# A helical minibinder against the arsenical resistance operon repressor

A tryptophan on a beta strand was the landmark of this site on the arsenical resistance operon repressor. The rest of the site ran across neighboring strands and helices, mixing nonpolar side chains with polar and charged ones.

Our target was: MREPLNATSAIEMAARFKALADPVRLQLLSSVASHAGGEACVCDISARVEVSQPTISHHLKVLRDAGLLTSQRRASWVYYAVVPAALNALSTLLSVQADTAPTAGAPA

Our starting binder was: SEEEYRRFLNAVNAALYLGIDEGDYEEAKRIALEQLKRVEGKDPKMEKIVKEVIAYIEKLEAEQNQ

Co-folded model of the target and the binder:
């Protein structure tokens, strides 16, 4: 049982989904989220993407501006961390199948 | 080597962060040019990467001045 998304929350969620509406940004977010503590340096984040370093840096900024990541510069290292509350809110919105069925992709 | 490549990537991404997030184009270019000197003529992949970074930082700087 869940309540429909209200107008204010819909605006906030739409902005986050817009930031995620790019295959590279999804890969980058997924990479950061998969590291221990939900935090990684840029060199580890970028290992599996096929775009230039300036493009990676731009995408990471888009994700950060949307509130999905935080960043910290420490000496010559830049680290990015996921924002768990933001990710959990998106997951909760998309969890209809988790509330009523175990998996949507079960073999037929 | 893997360790050398990681240090290189960390440095060029720090330069990008300085340019993109802090607008410190002078320090960003200094770091990127230092990396170019280290890899120039030795590793075509790294050389291409750092040249792209320098060009991007210079583009950001030019856009700010216009």
């Amino acid at each position: 049982m869940r309540e429909p998304l209200n107008a204010t929350s819909a605006i906030e969620m739409a902005a986050r989904f817009k930031a995620l509406a790019d295959p590279v940004r999804l890969q980058l977010l997924s990479s950061v989220a998969s590291h221990a503590g939900g935090e990684a340096c840029v060199c580890d984040i970028s290992a599996r993407v096929e775009v230039s370093q300036p493009t990676i840096s731009h995408h990471l900024k888009v994700l950060r501006d949307a509130g999905l990541l935080t960043s910290q510069r420490r000496a010559s290292w830049v680290y990015y961390a996921v924002v768990p509350a933001a990710l959990n809110a998106l997951s909760t919105l998309l969890s209809v199948q988790a509330d009523t069925a175990p998996t949507a992709g079960a073999p037929a | 080597s893997e360790e050398e490549y990681r240090r290189f990537l960390n440095a060029v991404n720090a330069a990008l962060y300085l340019g993109i997030d802090e607008g410190d184009y002078e320090e960003a270019k200094r770091i990127a040019l230092e990396q170019l000197k280290r890899v120039e003529g030795k590793d075509p992949k790294m050389e291409k990467i750092v040249k792209e970074v320098i060009a991007y930082i210079e583009k950001l700087e030019a856009e700010q001045n216009q």

Every structure and every change in binding here was computed, not measured.

The binder laid its first helix across the site. Near its ends, Arg6 and Asp21 formed salt bridges with target Asp44 and Arg64, and between them Asn10 rested on that tryptophan, target Trp77. From the third helix, Val53 and Tyr56 met target Pro54. Each candidate was made from the baseline, the best design up to that point, and compared with it.

## The target's helices and strands

From what the model said, R6M with E52Q likely diminished binding. Methionine at binder position 6 leaned on target Cys43 but had no charge to pair with Asp44, and binder Asn13 lost its hydrogen bond to target Ser57. Position 52 only grazed the target either way, so the missing salt bridge seemed the likelier cause.

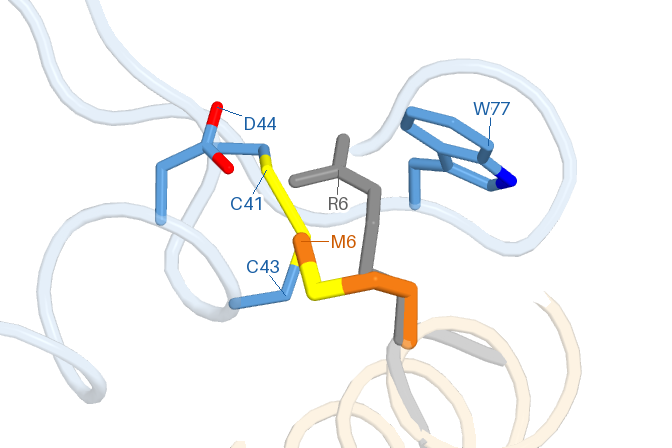
R6M near target Cys43, Asp44 and Trp77, with the old side chain gray, the new one orange and target residues blue. These views use one predicted model apiece and draw its polar contacts as dashes; only those that persist from model to model count as bonds in the text.

For the candidate carrying L16I and Y56R, predicted association was strongly disfavored relative to the baseline. Binder Leu16 had covered target Gln53, Pro54 and Ser57, with Tyr56 also against the proline. Altered branching and a new charge might have spoiled that fit, but the model could not place this binder reliably.

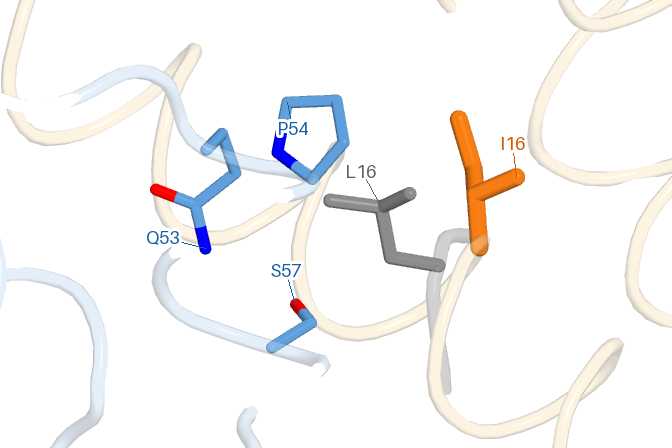
L16I with target Gln53, Pro54 and Ser57.

With N10F and Y17Q, the modelled complex seemed far more loosely bound. Binder Tyr17 had hydrogen-bonded to target Ser71 and lain against Arg73 and Val78, a job plausibly needing its ring. No trustworthy structure emerged to distinguish that loss from the change beside target Trp77.

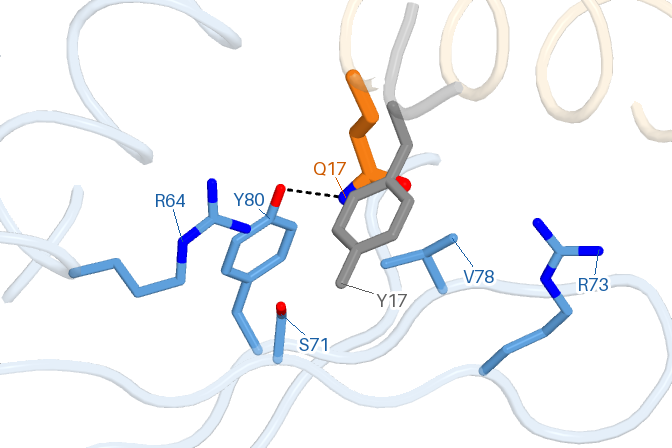
Y17Q with target Ser71, Arg73 and Val78.

With N10F and Y56I, the binder was predicted to hold the target much less firmly. Its placement was again uncertain. The recurrence of Phe10 suggested that a bulky ring fitted poorly beside target Trp77, although replacing the tyrosine on target Pro54 could also have hurt.

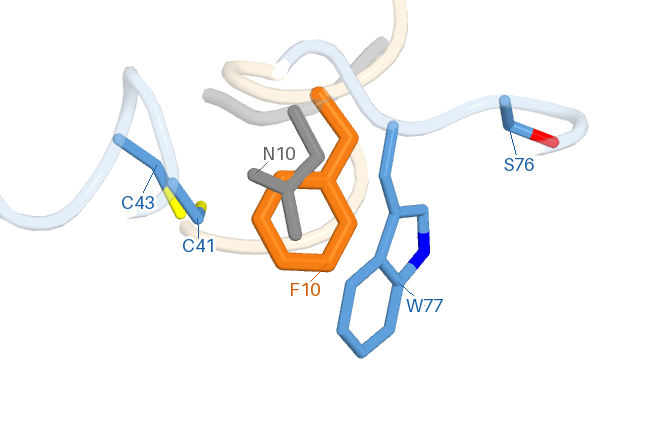
N10F with target Cys43, Ser76 and Trp77.

## Around target Lys61 and Ser76

By the model's account, I20L with D21V likely enhanced binding greatly. Binder Leu20 kept isoleucine's contacts with target Ser57 and Lys61, while Val21 gave up the salt bridge to target Arg64 and settled against Lys61. Binder Tyr17 also gained packing on target Ser71, though Asn13 lost its bond to Ser57.

Why might valine suit a positively charged patch? Lysine carries its charge on a long hydrocarbon stem, and covering that stem may have been worth more than a salt bridge competing with water. Both mutations entered the baseline.

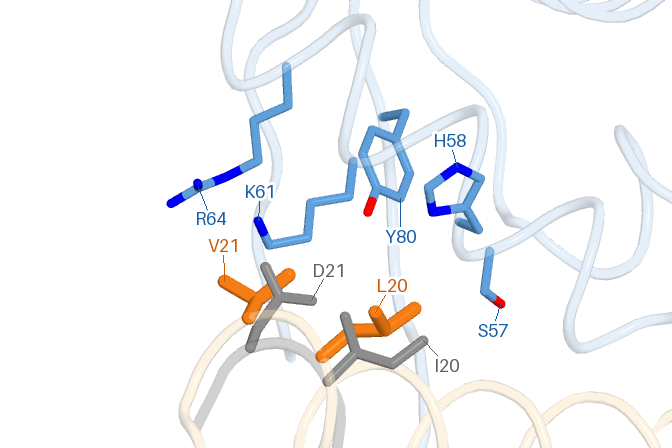
I20L and D21V with target Ser57, Lys61 and Arg64.

For the binder carrying A14G and Y56L, computed association was disfavored. Glycine lost alanine's contact with Ser76 in the target's loop, whereas Leu56 still reached target Pro54. Glycine's flexibility may also have loosened the binder's helix.

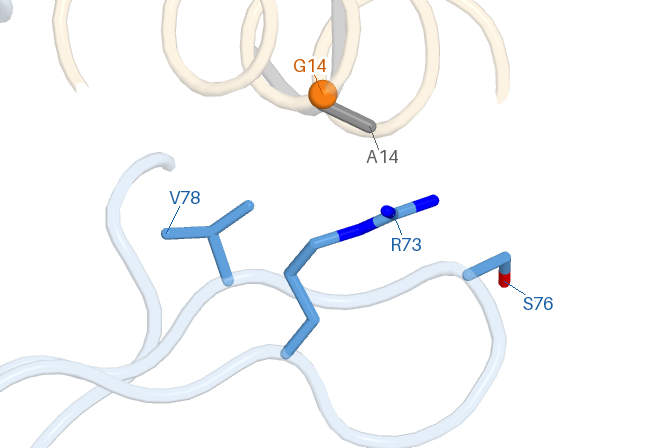
A14G with target Arg73, Ser76 and Val78.

With A14Y and V21D, the predicted complex seemed much more loosely bound. Binder Tyr14 gained a hydrogen bond to target Arg73, and Asp21 recovered the bridge to Arg64, but binder Tyr17 lost both its hydrogen bond and its packing with target Ser71. The new polar contacts apparently did not repay what was lost.

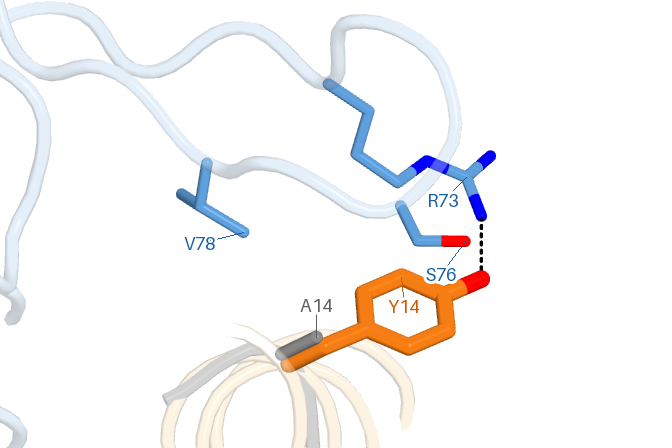
A14Y with target Arg73, Ser76 and Val78.

With L16M and V21S, the modelled binder held the target far less firmly. Met16 no longer touched target Gln53, and Ser21 exchanged packing on target Lys61 for a hydrogen bond to Arg64. This fitted a preference for nonpolar contact at position 21, though methionine may have shared the blame.

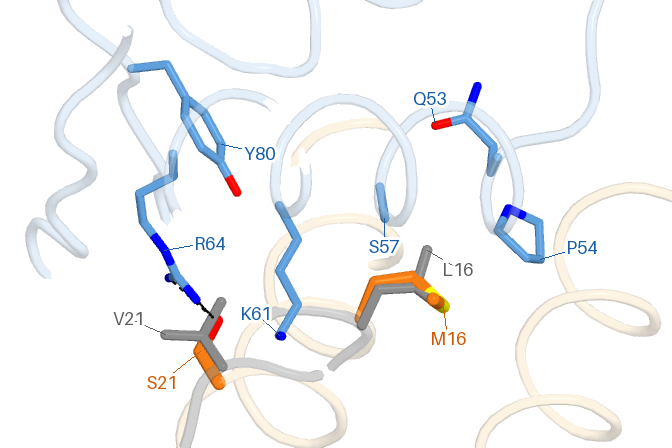
L16M and V21S with target Gln53, Pro54, Lys61 and Arg64.

## Around target Arg73 and Gln53

According to the model, R6N with Y17L likely diminished binding sharply. Asn6 preserved the packing at its position but not the bridge to target Asp44. Leu17, lacking a hydroxyl, could not hydrogen-bond to target Ser71, and it fell short of Arg73 and Tyr80. Two anchors appeared to have weakened at once.

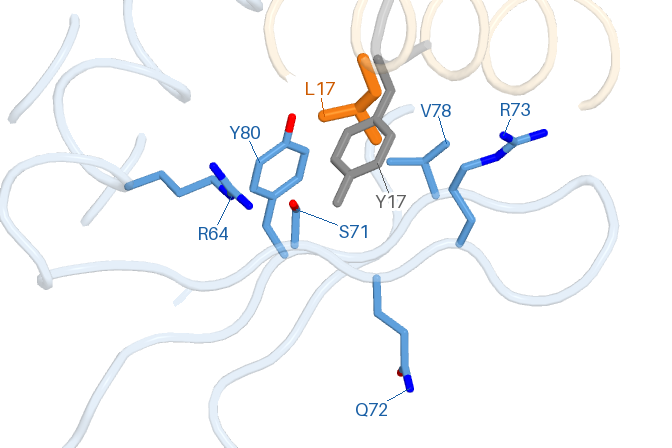
Y17L with target Ser71, Arg73, Val78 and Tyr80.

For the candidate carrying L9F and E22A, association was predicted to be less favorable. Phe9 lay against target Gln53 just as leucine had. Alanine, however, removed the baseline's salt bridge from Glu22 to target Arg73, and binder Tyr17 slipped off that arginine too, which probably explained the cost.

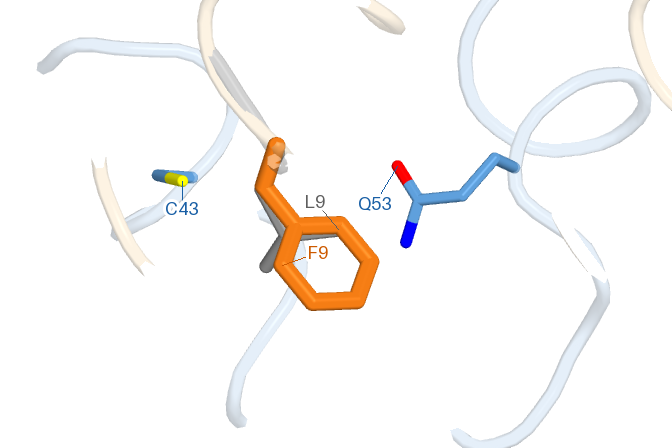
L9F with target Cys43 and Gln53.

With N13W and Y17W, the computed complex seemed more loosely bound. Binder Trp13 spread over target Val42, Ser46, Gln53 and Ile56, and Trp17 kept the bond to target Ser71 but left Tyr80. Meanwhile binder Arg6 lost its salt bridge and Leu9 left target Gln53, so accommodating the big rings may have displaced their neighbors.

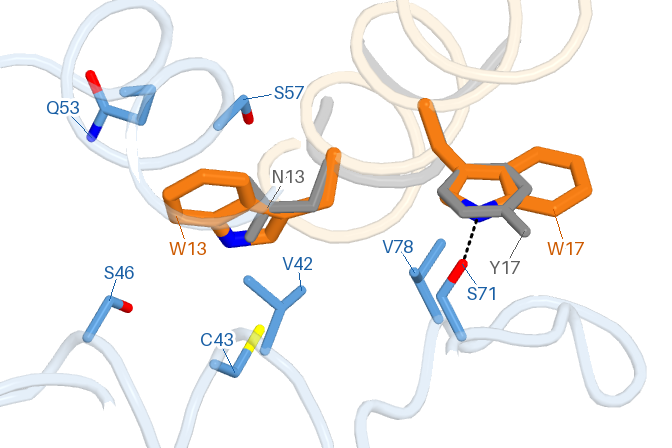
N13W and Y17W with target Val42, Ser46, Gln53, Ser71 and Val78.

With A11L and E22D, the binder was expected to hold the target about as firmly as before. Leu11 reached target Ser76, while the shorter Asp22 lost the bridge to target Arg73. Perhaps the effects cancelled, or both were small. The baseline stayed unchanged.

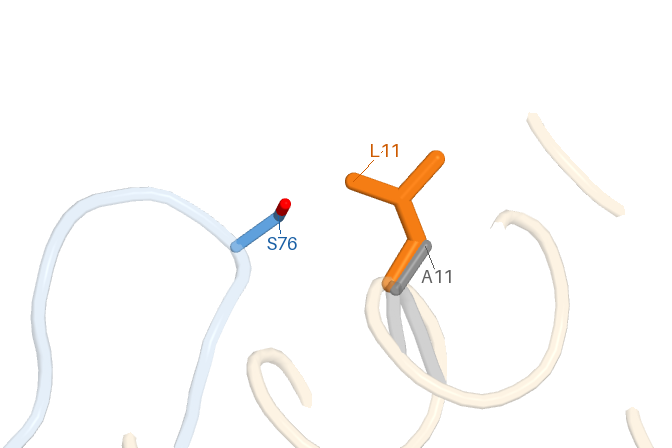
A11L with target Ser76.

The model indicated that L9S with Y56N likely diminished binding. The small Ser9 only brushed target Gln53, and binder Asn13 lost its hydrogen bond to the same residue. Asn56 still met target Pro54, though presumably with less surface than a ring offered.

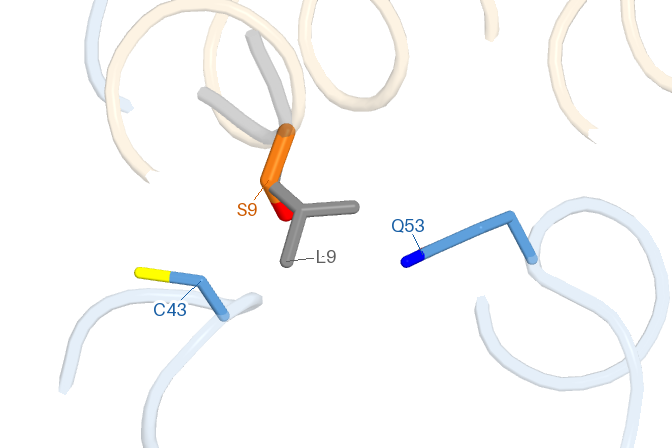
L9S with target Cys43 and Gln53.

## Across the site, from target Val42 to Arg64

For the binder carrying N13S and A14R, modelled association was disfavored. Ser13 stayed on target Val42 but dropped the hydrogen bond to Gln53. Arg14 brought a positive charge close to target Arg73, a possible source of repulsion, and binder Leu18 lost contact with that target residue.

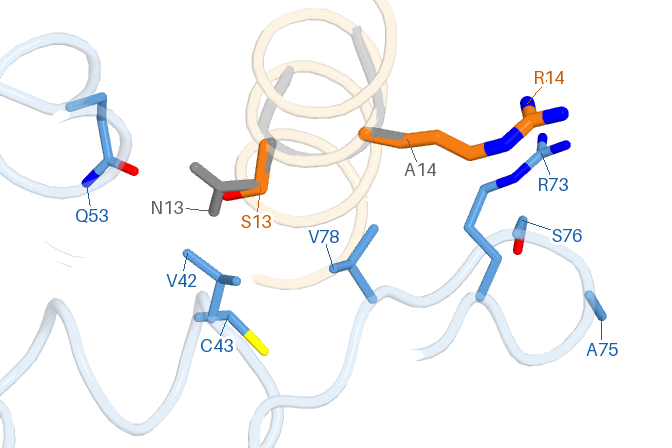
N13S and A14R with target Val42, Gln53, Arg73 and Ser76.

With R6V and N13M, the complex seemed looser in the prediction. Met13 lay across target Val42, Gln53, Ile56 and Ser57 without a hydrogen bond, while Val6 gave up the bridge to target Asp44 and hardly reached Trp77. Broader packing at position 13 apparently could not cover those losses.

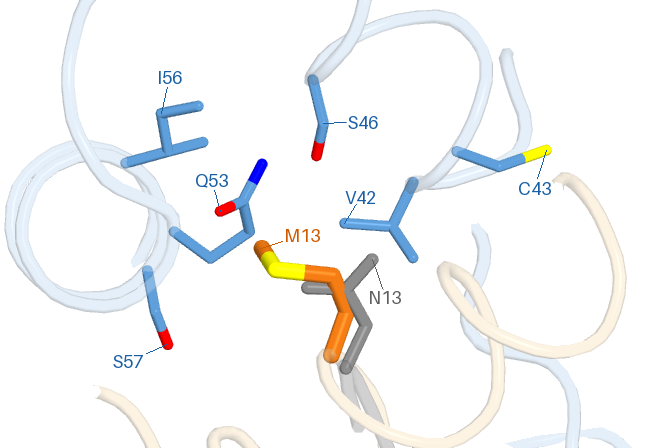
N13M with target Val42, Gln53, Ile56 and Ser57.

With A11T and V21D, the binder's predicted hold was much weaker. Thr11 made no lasting contact, and Asp21 again traded target Lys61 for Arg64. Since position 11 had scarcely touched the target anyway, this was the clearest hint that Val21 itself mattered.

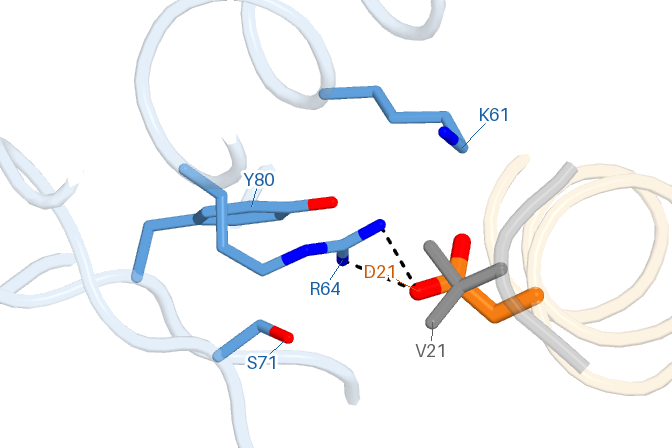
V21D with target Lys61 and Arg64.

From what the model said, N13Y with A14S likely enhanced binding. Binder Tyr13 nestled against target Val42, Cys43, Gln53 and Ile56 and hydrogen-bonded to Ser46, while Ser14 only skimmed the target. Binder Val12 and Ile49 also gained contact with target Gln53, as did binder Glu52 with Pro54. Tyrosine's combination of broad packing and a polar tip was the plausible cause, although it was never tried alone. Both mutations were kept.

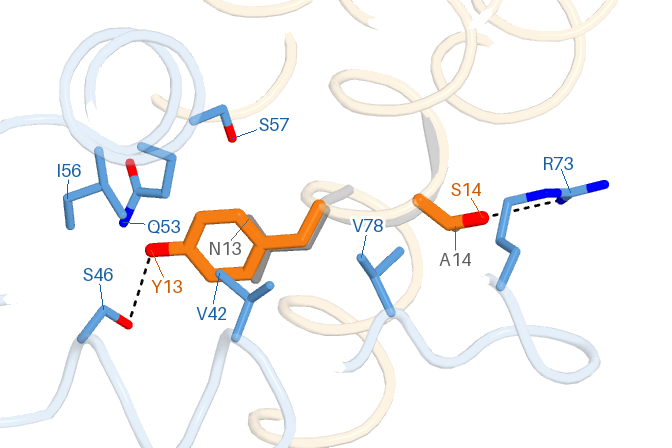
N13Y and A14S with target Val42, Ser46, Gln53, Ile56 and Arg73.

## The whole interface

The best design carried N13Y, A14S, I20L and D21V, and was predicted to bind far better than the start, with a confidently modelled interface.

Its sequence was: SEEEYRRFLNAVYSALYLGLVEGDYEEAKRIALEQLKRVEGKDPKMEKIVKEVIAYIEKLEAEQNQ

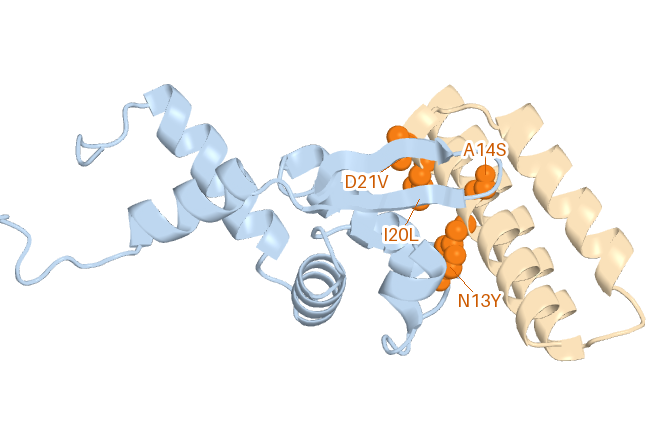
The final complex, with the target pale blue, the binder pale orange and side chains that differ from the start as orange spheres.

So what did this target want? Mutations came in pairs, so each preference was an inference. The predictions favored a first helix carrying two tyrosines that both packed and hydrogen-bonded, Tyr13 to target Ser46 and Tyr17 to target Ser71. They favored aliphatic side chains at binder positions 9, 16, 20 and 21, along the target helix from Gln53 to Lys61, with binder Tyr56 on target Pro54. Charge appeared useful at binder Arg6, opposite target Asp44, and less certainly at Glu22, opposite target Arg73.

The predictions leaned toward a small alanine or serine at binder position 14, and away from glycine or bulk there. They also disfavored candidates with phenylalanine at 10, any tested replacement for Tyr17, or aspartate or serine at 21, even when these last made a polar contact with target Arg64.